# A nanobody against pyridoxamine 5'-phosphate oxidase

The surface this nanobody covers is a patch of strands, flanking helices and loops, where leucines, alanines and prolines lie among polar and charged residues. It belongs to the target, a pyridoxamine 5'-phosphate oxidase from Chloroflexota, or possibly one domain of it.

Target sequence: MWSSARLTEYIQRRLLQEKIIWVATVRPNGAPHLTPVWFVWHADRLYICISPTSRKARNLASNPRVALSLEDGRNVVIVEGVAEPANSEERASVAALFLDKYDWDILTDTTYTLLLRIVPEKFMAWGDEAQAEQNKKEVDKR

Starting binder: QVQLVETGGGLVQPGGSLRLSCTASGFSISDYDMTWYRQAPGKQRELVAVIGLSDGRTNYTDSVRGRFTISRDNTKNMVYLQMNSLKPEDTAVYYCNVFVGKSWGQGTQVTVSS

Co-folded model of the target and the binder:
């Protein structure tokens, strides 16, 4: 089960609105790797589109586990999960979202040709905004 | 049941050629980017080549670019790797899969030796 409904709504709003997420992957030797990516949030999944020859693609081929963080270190949102291959139906739906969010047509891109689905296993969020979202329900009851 | 069966490996001299085949069952490869990987003794499995869905866009790791060609036949549910100008460092067990797949076949051994 996730955290409270308010915190869940807050996390999803941040994932819909924010333009950059940092993705951590693990090299075959166990060393960390961290890079920023563009992403979309859709149907309770996070999608990234990467180069098949990038370090992160090679890391994911051997270990599909990821941790991701939005950029703001004061109002933190972290996602931990597992990368999976995306299928052709998802690609069509997700491509419209990348076009809308970034003016980027992933269907015609010749460099970033691998679409991956990140299945979240854990969300973490903290900071003044997250606390304020949780407090709204308590105030409204009064 | 997802299965991947790799064939076509063998012993070949440096400079020679081999064509690997991968037969997939239990899913349609037309829905996925398909990938060849290889694993040399004592090393981690590494990505060799990727081919996009039905549009056939390809990409390769630098050490094989210009020598290897990945292709697919969606109607037969098969993926291929044409390997030319083989070098001793190409010696490995070769596997096919979807990118970030969980089910692995037995692979096919390629040995390049003078």
């Amino acid at each position: 089960m996730w955290s409270s409904a308010r915190l869940t709504e807050y996390i999803q709003r941040r994932l819909l609105q924010e333009k950059i997420i940092w993705v951590a992957t693990v090299r075959p030797n166990g060393a960390p790797h961290l890079t920023p990516v563009w992403f979309v949030w859709h149907a309770d999944r996070l999608y990234i589109c990467i180069s098949p020859t990038s370090r992160k693609a090679r890391n994911l081929a051997s270990n599909p586990r990821v941790a991701l963080s939005l950029e703001d270190g004061r109002n933190v949102v972290i996602v931990e999960g597992v990368a999976e291959p995306a299928n052709s139906e998802e690609r069509a739906s997700v491509a419209a979202l990348f076009l809308d969010k970034y003016d980027w047509d992933i269907l015609t891109d010749t460099t970033y040709t691998l679409l991956l689905r990140i299945v979240p296993e854990k969300f973490m969020a903290w900071g003044d905004e997250a606390q304020a979202e949780q407090n709204k329900k308590e105030v409204d009851k009064r | 049941q997802v299965q991947l069966v790799e064939t076509g490996g063998g012993l070949v001299q440096p400079g020679g050629s081999l064509r690997l085949s991968c037969t997939a069952s239990g899913f349609s490869i037309s829905d996925y980017d398909m990938t060849w990987y290889r694993q040399a003794p004592g090393k981690q499995r590494e990505l060799v080549a990727v081919i996009g869905l039905s549009d056939g866009r390809t990409n390769y790791t630098d050490s094989v670019r210009g020598r290897f060609t990945i292709s697919r036949d969606n109607t037969k549910n098969m993926v291929y790797l044409q390997m030319n100008s083989l070098k001793p460092e190409d010696t490995a067990v070769y596997y096919c899969n979807v990118f970030v797949g969980k089910s692995w076949g037995q692979g096919t051994q390629v040995t390049v030796s003078s």

All structures, and all judgments of whether binding rises, falls or holds, come from computation rather than measurement. Each step is compared with the parent, the best design so far. Numbering runs sequentially along each chain and follows no antibody scheme.

## Step 1: aspartate in place of Tyr32

Problem: Which way does binding move with this CDR1 replacement?

Solution: Sharply downward, by prediction. The binder's Tyr32 rests against the target's Pro85, Ala86 and Asn87, whereas the variant has no reliable pose. A short, charged side chain probably cannot cover this stretch as a ring does. The parent stays.

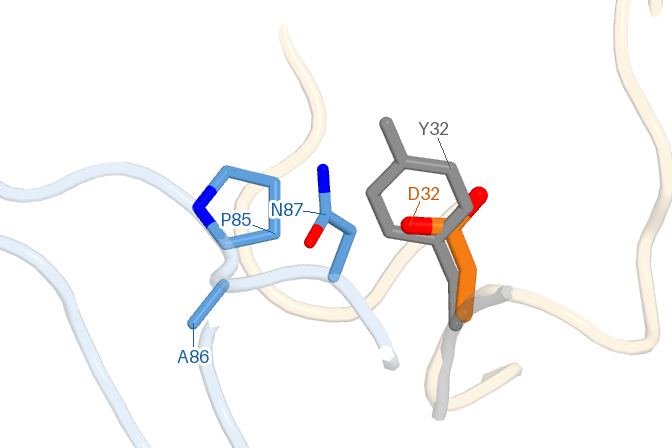
Aspartate in place of Tyr32, overlaid on the parent's pose near Pro85, Ala86 and Asn87, with the old side chain gray, the new orange and target residues blue. Here and below, any dashes link polar atoms that lie close in one sampled model; the text follows the consensus of the predictions, so the two can differ.

## Step 2: valine in place of Phe99

Problem: What does this CDR3 replacement do to binding?

Solution: It greatly impairs predicted binding and is dropped. The binder's Phe99 lies against the target's helical Ala57 and strand residues Leu114 and Leu116. Valine is also nonpolar but presumably too short to span them, and the variant cannot be placed with confidence.

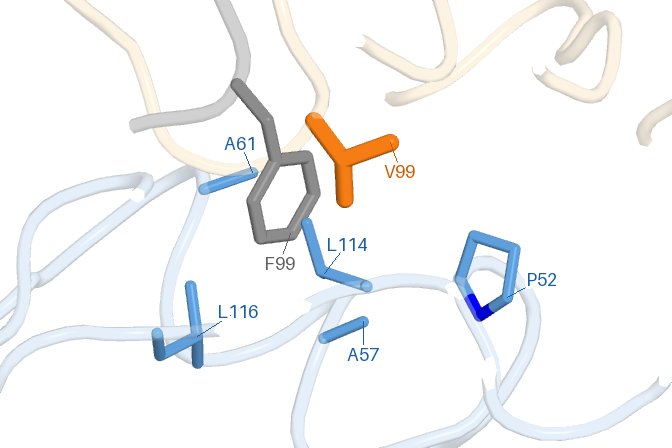
Valine in place of Phe99, near the target's Ala57, Leu114 and Leu116.

## Step 3: valine in place of Leu53

Problem: Is this CDR2 replacement good or bad news for binding?

Solution: Bad news: modelled binding suffers, so the parent stands. The binder's Leu53 leans on Ser88 and Arg91 in a target helix. Valine branches closer to the backbone and may fall short of them, though its pose is uncertain.

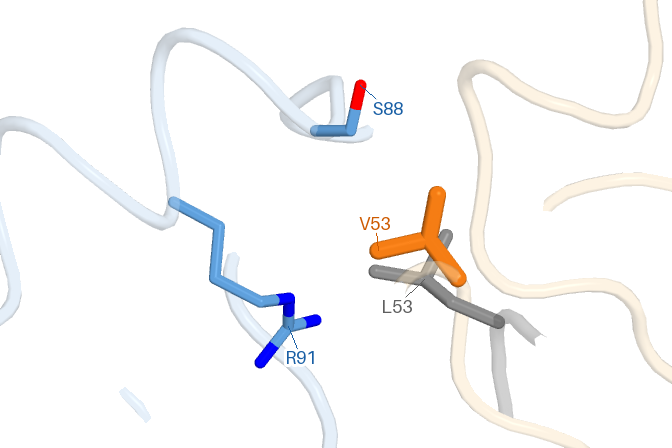
Valine in place of Leu53, beside the target's Ser88 and Arg91.

## Step 4: tyrosine in place of Phe99

Problem: What is the verdict on adding a hydroxyl to this ring?

Solution: Strongly detrimental in the prediction, and not kept. Phenylalanine's fit against the target's Ala57, Leu114 and Leu116 gives way to an unresolved pose. The hydroxyl may crowd this nonpolar site or lack a hydrogen-bond partner there.

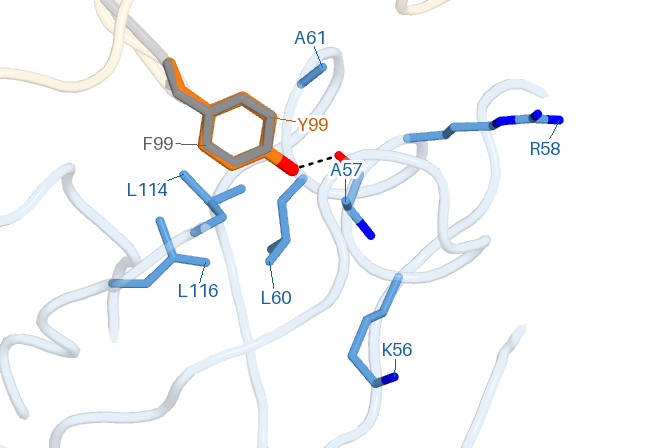
Tyrosine in place of Phe99, among the target's Ala57, Leu60, Leu114 and Leu116.

## Step 5: alanine in place of Leu53, arginine in place of Val100

Problem: Is binding diminished or enhanced by this pair?

Solution: Greatly diminished, as computed, and both are discarded. In the parent, Leu53 meets the target's Ser88 and Arg91, while Val100 in CDR3 meets its Leu60 and Pro64. No dependable pose emerges for the variant. Lost packing at one site or a bulky charge at the other could be responsible.

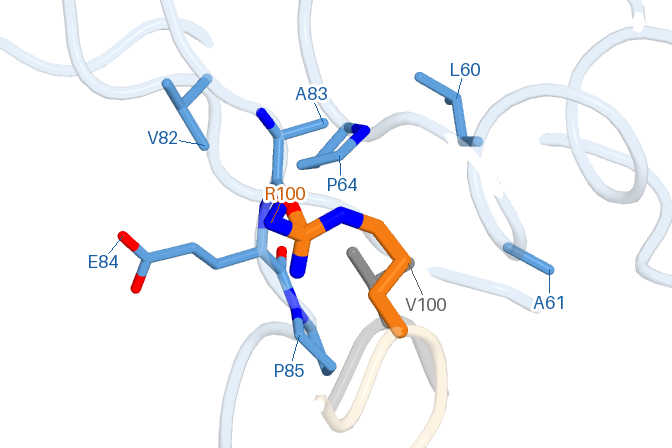
Arginine in place of Val100, near the target's Leu60, Pro64 and Pro85.

## Step 6: lysine in place of Arg57

Problem: How does this CDR2 replacement look for binding?

Solution: Promising: predicted binding improves, and the variant becomes the parent. The binder's Arg57 hydrogen-bonds to the target backbone at Leu107, Thr108 and Asp109. Lysine keeps the positive charge but only grazes Asp109 and Thr113. These contacts do not explain the gain.

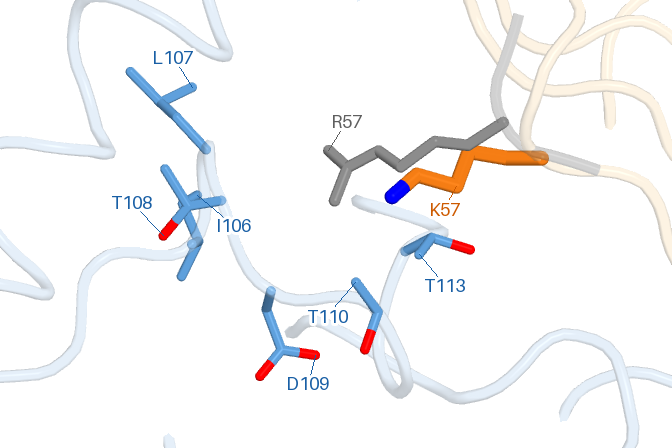
Lysine in place of Arg57, near the target's Leu107, Thr108, Asp109 and Thr113.

## Step 7: lysine in place of Val50, tyrosine in place of Asn59

Problem: In which direction do these CDR2 replacements take binding?

Solution: Steeply downward in the model, so neither is retained. Both original residues touch the target's Pro52, and Asn59 also reaches Thr53. The variant finds no convincing pose. Larger side chains may crowd this loop, but their effects cannot be separated here.

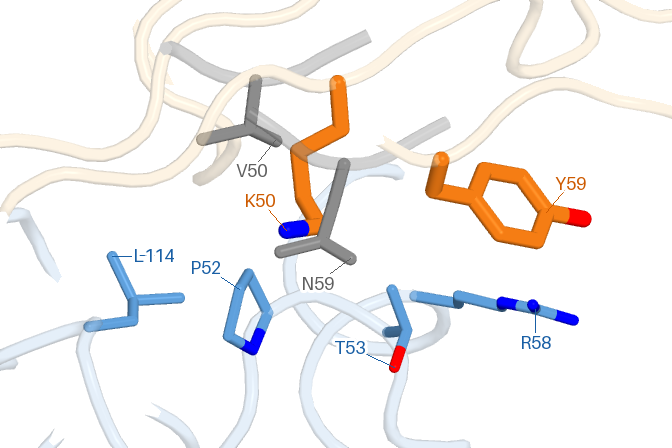
Lysine in place of Val50 and tyrosine in place of Asn59, near the target's Pro52 and Thr53.

## Step 8: phenylalanine in place of Leu53

Problem: What does an aromatic ring here do to binding?

Solution: It severely impairs computed binding, and leucine stays. Where leucine nestles against the target's Ser88 and Arg91, the variant's placement is doubtful. Together with the valine result, this suggests that shape matters as well as nonpolar character.

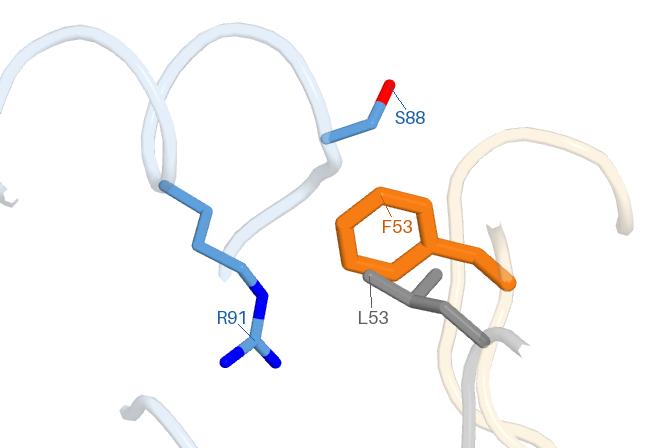
Phenylalanine in place of Leu53, beside the target's Ser88 and Arg91.

## Step 9: arginine in place of Leu53

Problem: Is a charge here welcome or unwelcome news?

Solution: Very unwelcome: predicted binding falls far, and the parent is unchanged. Leucine's contact with the target's Ser88 and Arg91 again gives way to an unreliable pose. Repulsion from Arg91 may add to a poor fit.

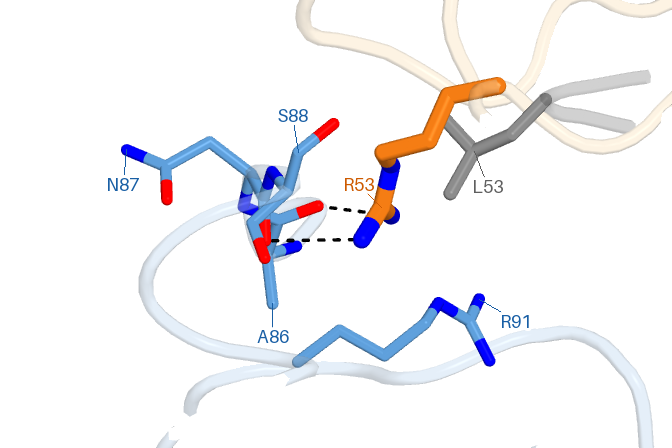
Arginine in place of Leu53, near the target's Asn87, Ser88 and Arg91.

## Step 10: proline in place of Val100

Problem: What is the verdict on this CDR3 replacement?

Solution: Highly beneficial by prediction, giving a new parent that also carries Lys57. Val100 by now only brushes the target's Leu60, Ala83, Pro85 and Leu116. Proline settles against Ala83, Glu84, Pro85 and Leu116. The binder's Phe99 also gains contact with the target's Leu60 and Ala61, and its Lys102 with Pro85, although its Val50 eases away from Pro52. Proline restricts the backbone, so it may hold CDR3 in a shape that suits this surface.

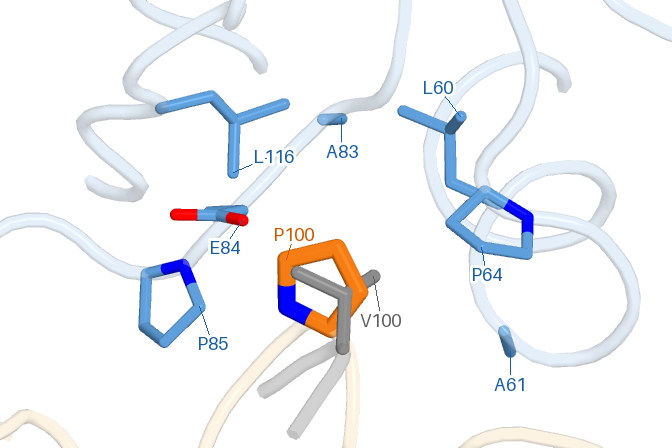
Proline in place of Val100, near the target's Ala83, Glu84, Pro85 and Leu116.

## Step 11: tryptophan in place of Phe99

Problem: Is binding diminished or enhanced by a larger ring?

Solution: Much diminished in the calculation, so phenylalanine remains. It now fits among the target's Ala57, Leu60, Ala61, Leu114 and Leu116, while tryptophan yields no trustworthy pose. With smaller, more polar and larger side chains all losing, the site appears closely matched to phenylalanine.

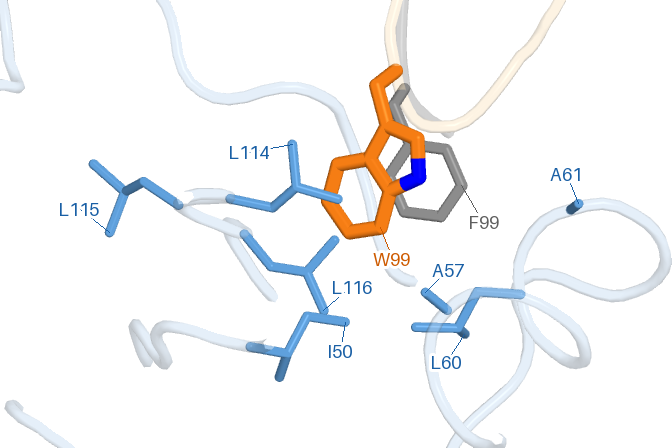
Tryptophan in place of Phe99, among the target's Ala57, Leu60, Ala61, Leu114 and Leu116.

## Step 12: arginine in place of Val50

Problem: How does this CDR2 replacement look?

Solution: Very poor: modelled binding deteriorates badly, and the parent holds. The binder's Val50 only skims the target's Pro52 and Leu114, yet with arginine the pose becomes uncertain. A long, charged side chain probably has no room beside these nonpolar residues, which would also fit the lysine in step 7.

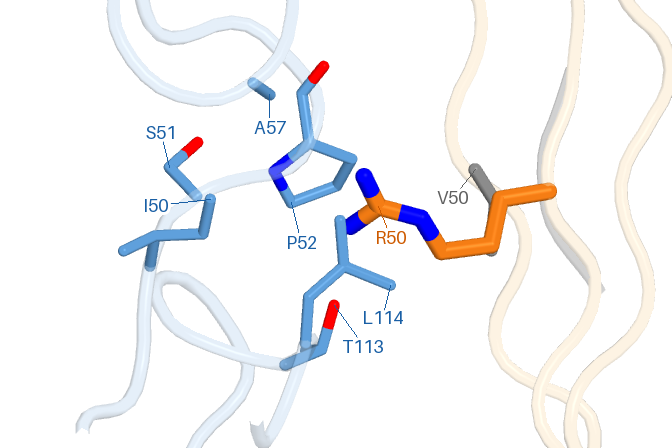
Arginine in place of Val50, overlaid on the parent's pose near the target's Pro52 and Leu114.

## Step 13: asparagine in place of Asp33, threonine in place of Asn59

Problem: Which way does binding go with this pair?

Solution: Upward, by prediction, and both join Lys57 and Pro100 in the parent. In CDR1, Asp33 forms a salt bridge with the target's Arg91. Asparagine, whose amide can donate hydrogen bonds, instead bonds to the backbone of Thr113, keeping the contact with Leu114. Thr59 rests on the target's Pro52 as Asn59 does. The binder's Val50 returns to Pro52, while its Lys102 comes near the target's like-charged Arg117. The new hydrogen bond may help, but neither replacement is tested alone.

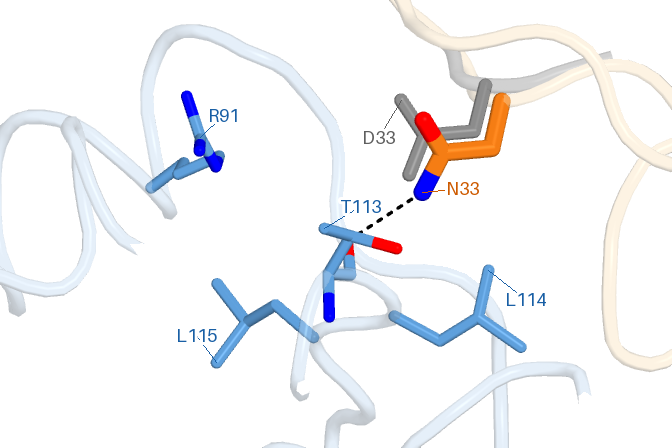
Asparagine in place of Asp33, near the target's Arg91, Thr113 and Leu114.

## Step 14: threonine in place of Tyr32, glutamate in place of Pro100

Problem: What do these replacements together do to binding?

Solution: They heavily impair predicted binding and are set aside. The parent's Tyr32 covers the target's Pro85 to Asn87, and its Pro100 covers Ala83 to Pro85 and Leu116. The variant has no secure pose. Losing either ring, or bringing a negative charge near the target's Glu84, could account for it.

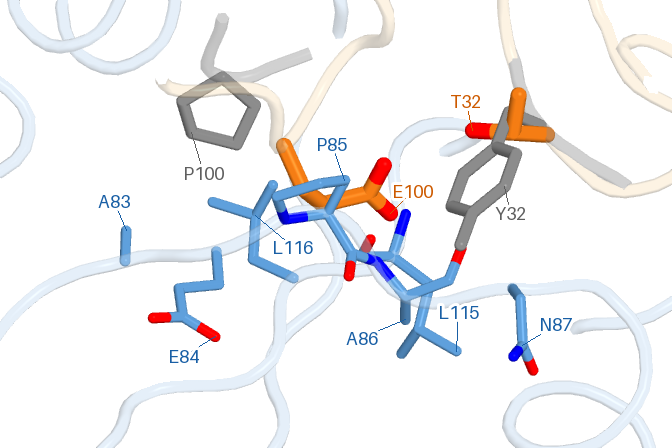
Threonine in place of Tyr32 and glutamate in place of Pro100, overlaid on the parent's pose along the target's Ala83 to Asn87.

## Step 15: phenylalanine in place of Pro100

Problem: Is this replacement good or bad news?

Solution: Bad news: computed binding drops steeply, and proline stays. Its contacts with the target's Ala83, Glu84, Pro85 and Leu116 give way to an unsettled pose. Phenylalanine is probably too bulky, and it lacks proline's backbone restraint.

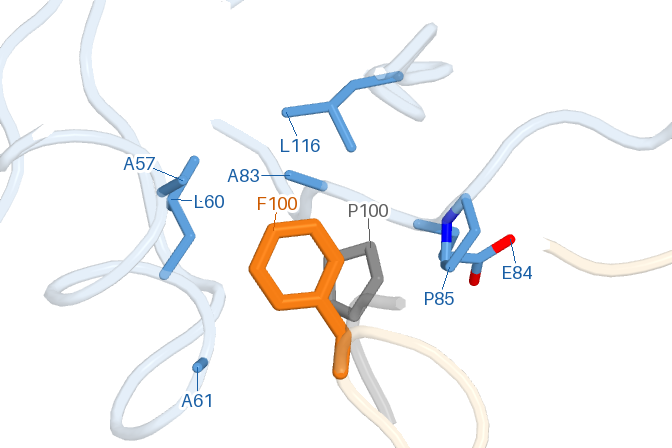
Phenylalanine in place of Pro100, near the target's Ala83, Glu84, Pro85 and Leu116.

## The resulting design

The best design comes from step 13 and carries Asn33, Lys57, Thr59 and Pro100. Its interface is modelled with confidence, and it is predicted to bind far better than the starting nanobody.

Final binder: QVQLVETGGGLVQPGGSLRLSCTASGFSISDYNMTWYRQAPGKQRELVAVIGLSDGKTTYTDSVRGRFTISRDNTKNMVYLQMNSLKPEDTAVYYCNVFPGKSWGQGTQVTVSS

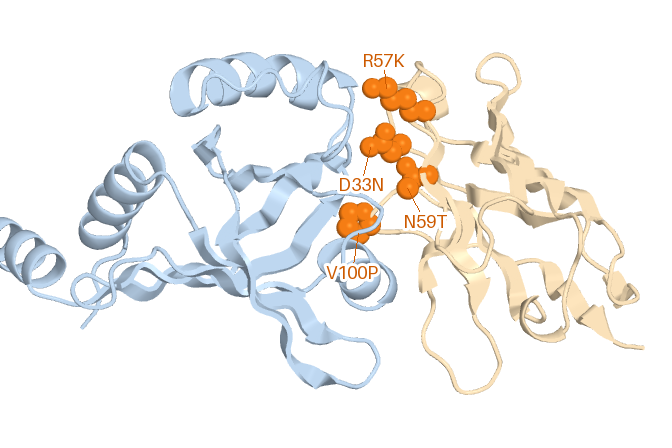
The whole final complex, with the target pale blue, the binder pale orange and side chains that differ from the start as orange spheres.

## What this target wants

The predictions favor a closely fitted, nonpolar CDR3: phenylalanine at binder position 99, between the target's helix and its Leu114 and Leu116, and proline at 100, against the strand bearing Pro85. They also favor the binder's Tyr32 over the target's Pro85 to Asn87, its Leu53 beside Ser88, and its compact Val50 at Pro52. Throughout, the binder's Asp31 hydrogen-bonding to Ser88 and framework Tyr37 and Gln44 go unvaried, so their contribution is untested.

Among the binder's polar positions, lysine is preferred to arginine at 57, and Asn33 with Thr59 is favored as a pair, despite the lost salt bridge. The predictions argue against resizing side chains at 53 or 99, adding a hydroxyl at 99, putting bulk at 100, and introducing charge at 32, 50 or 53.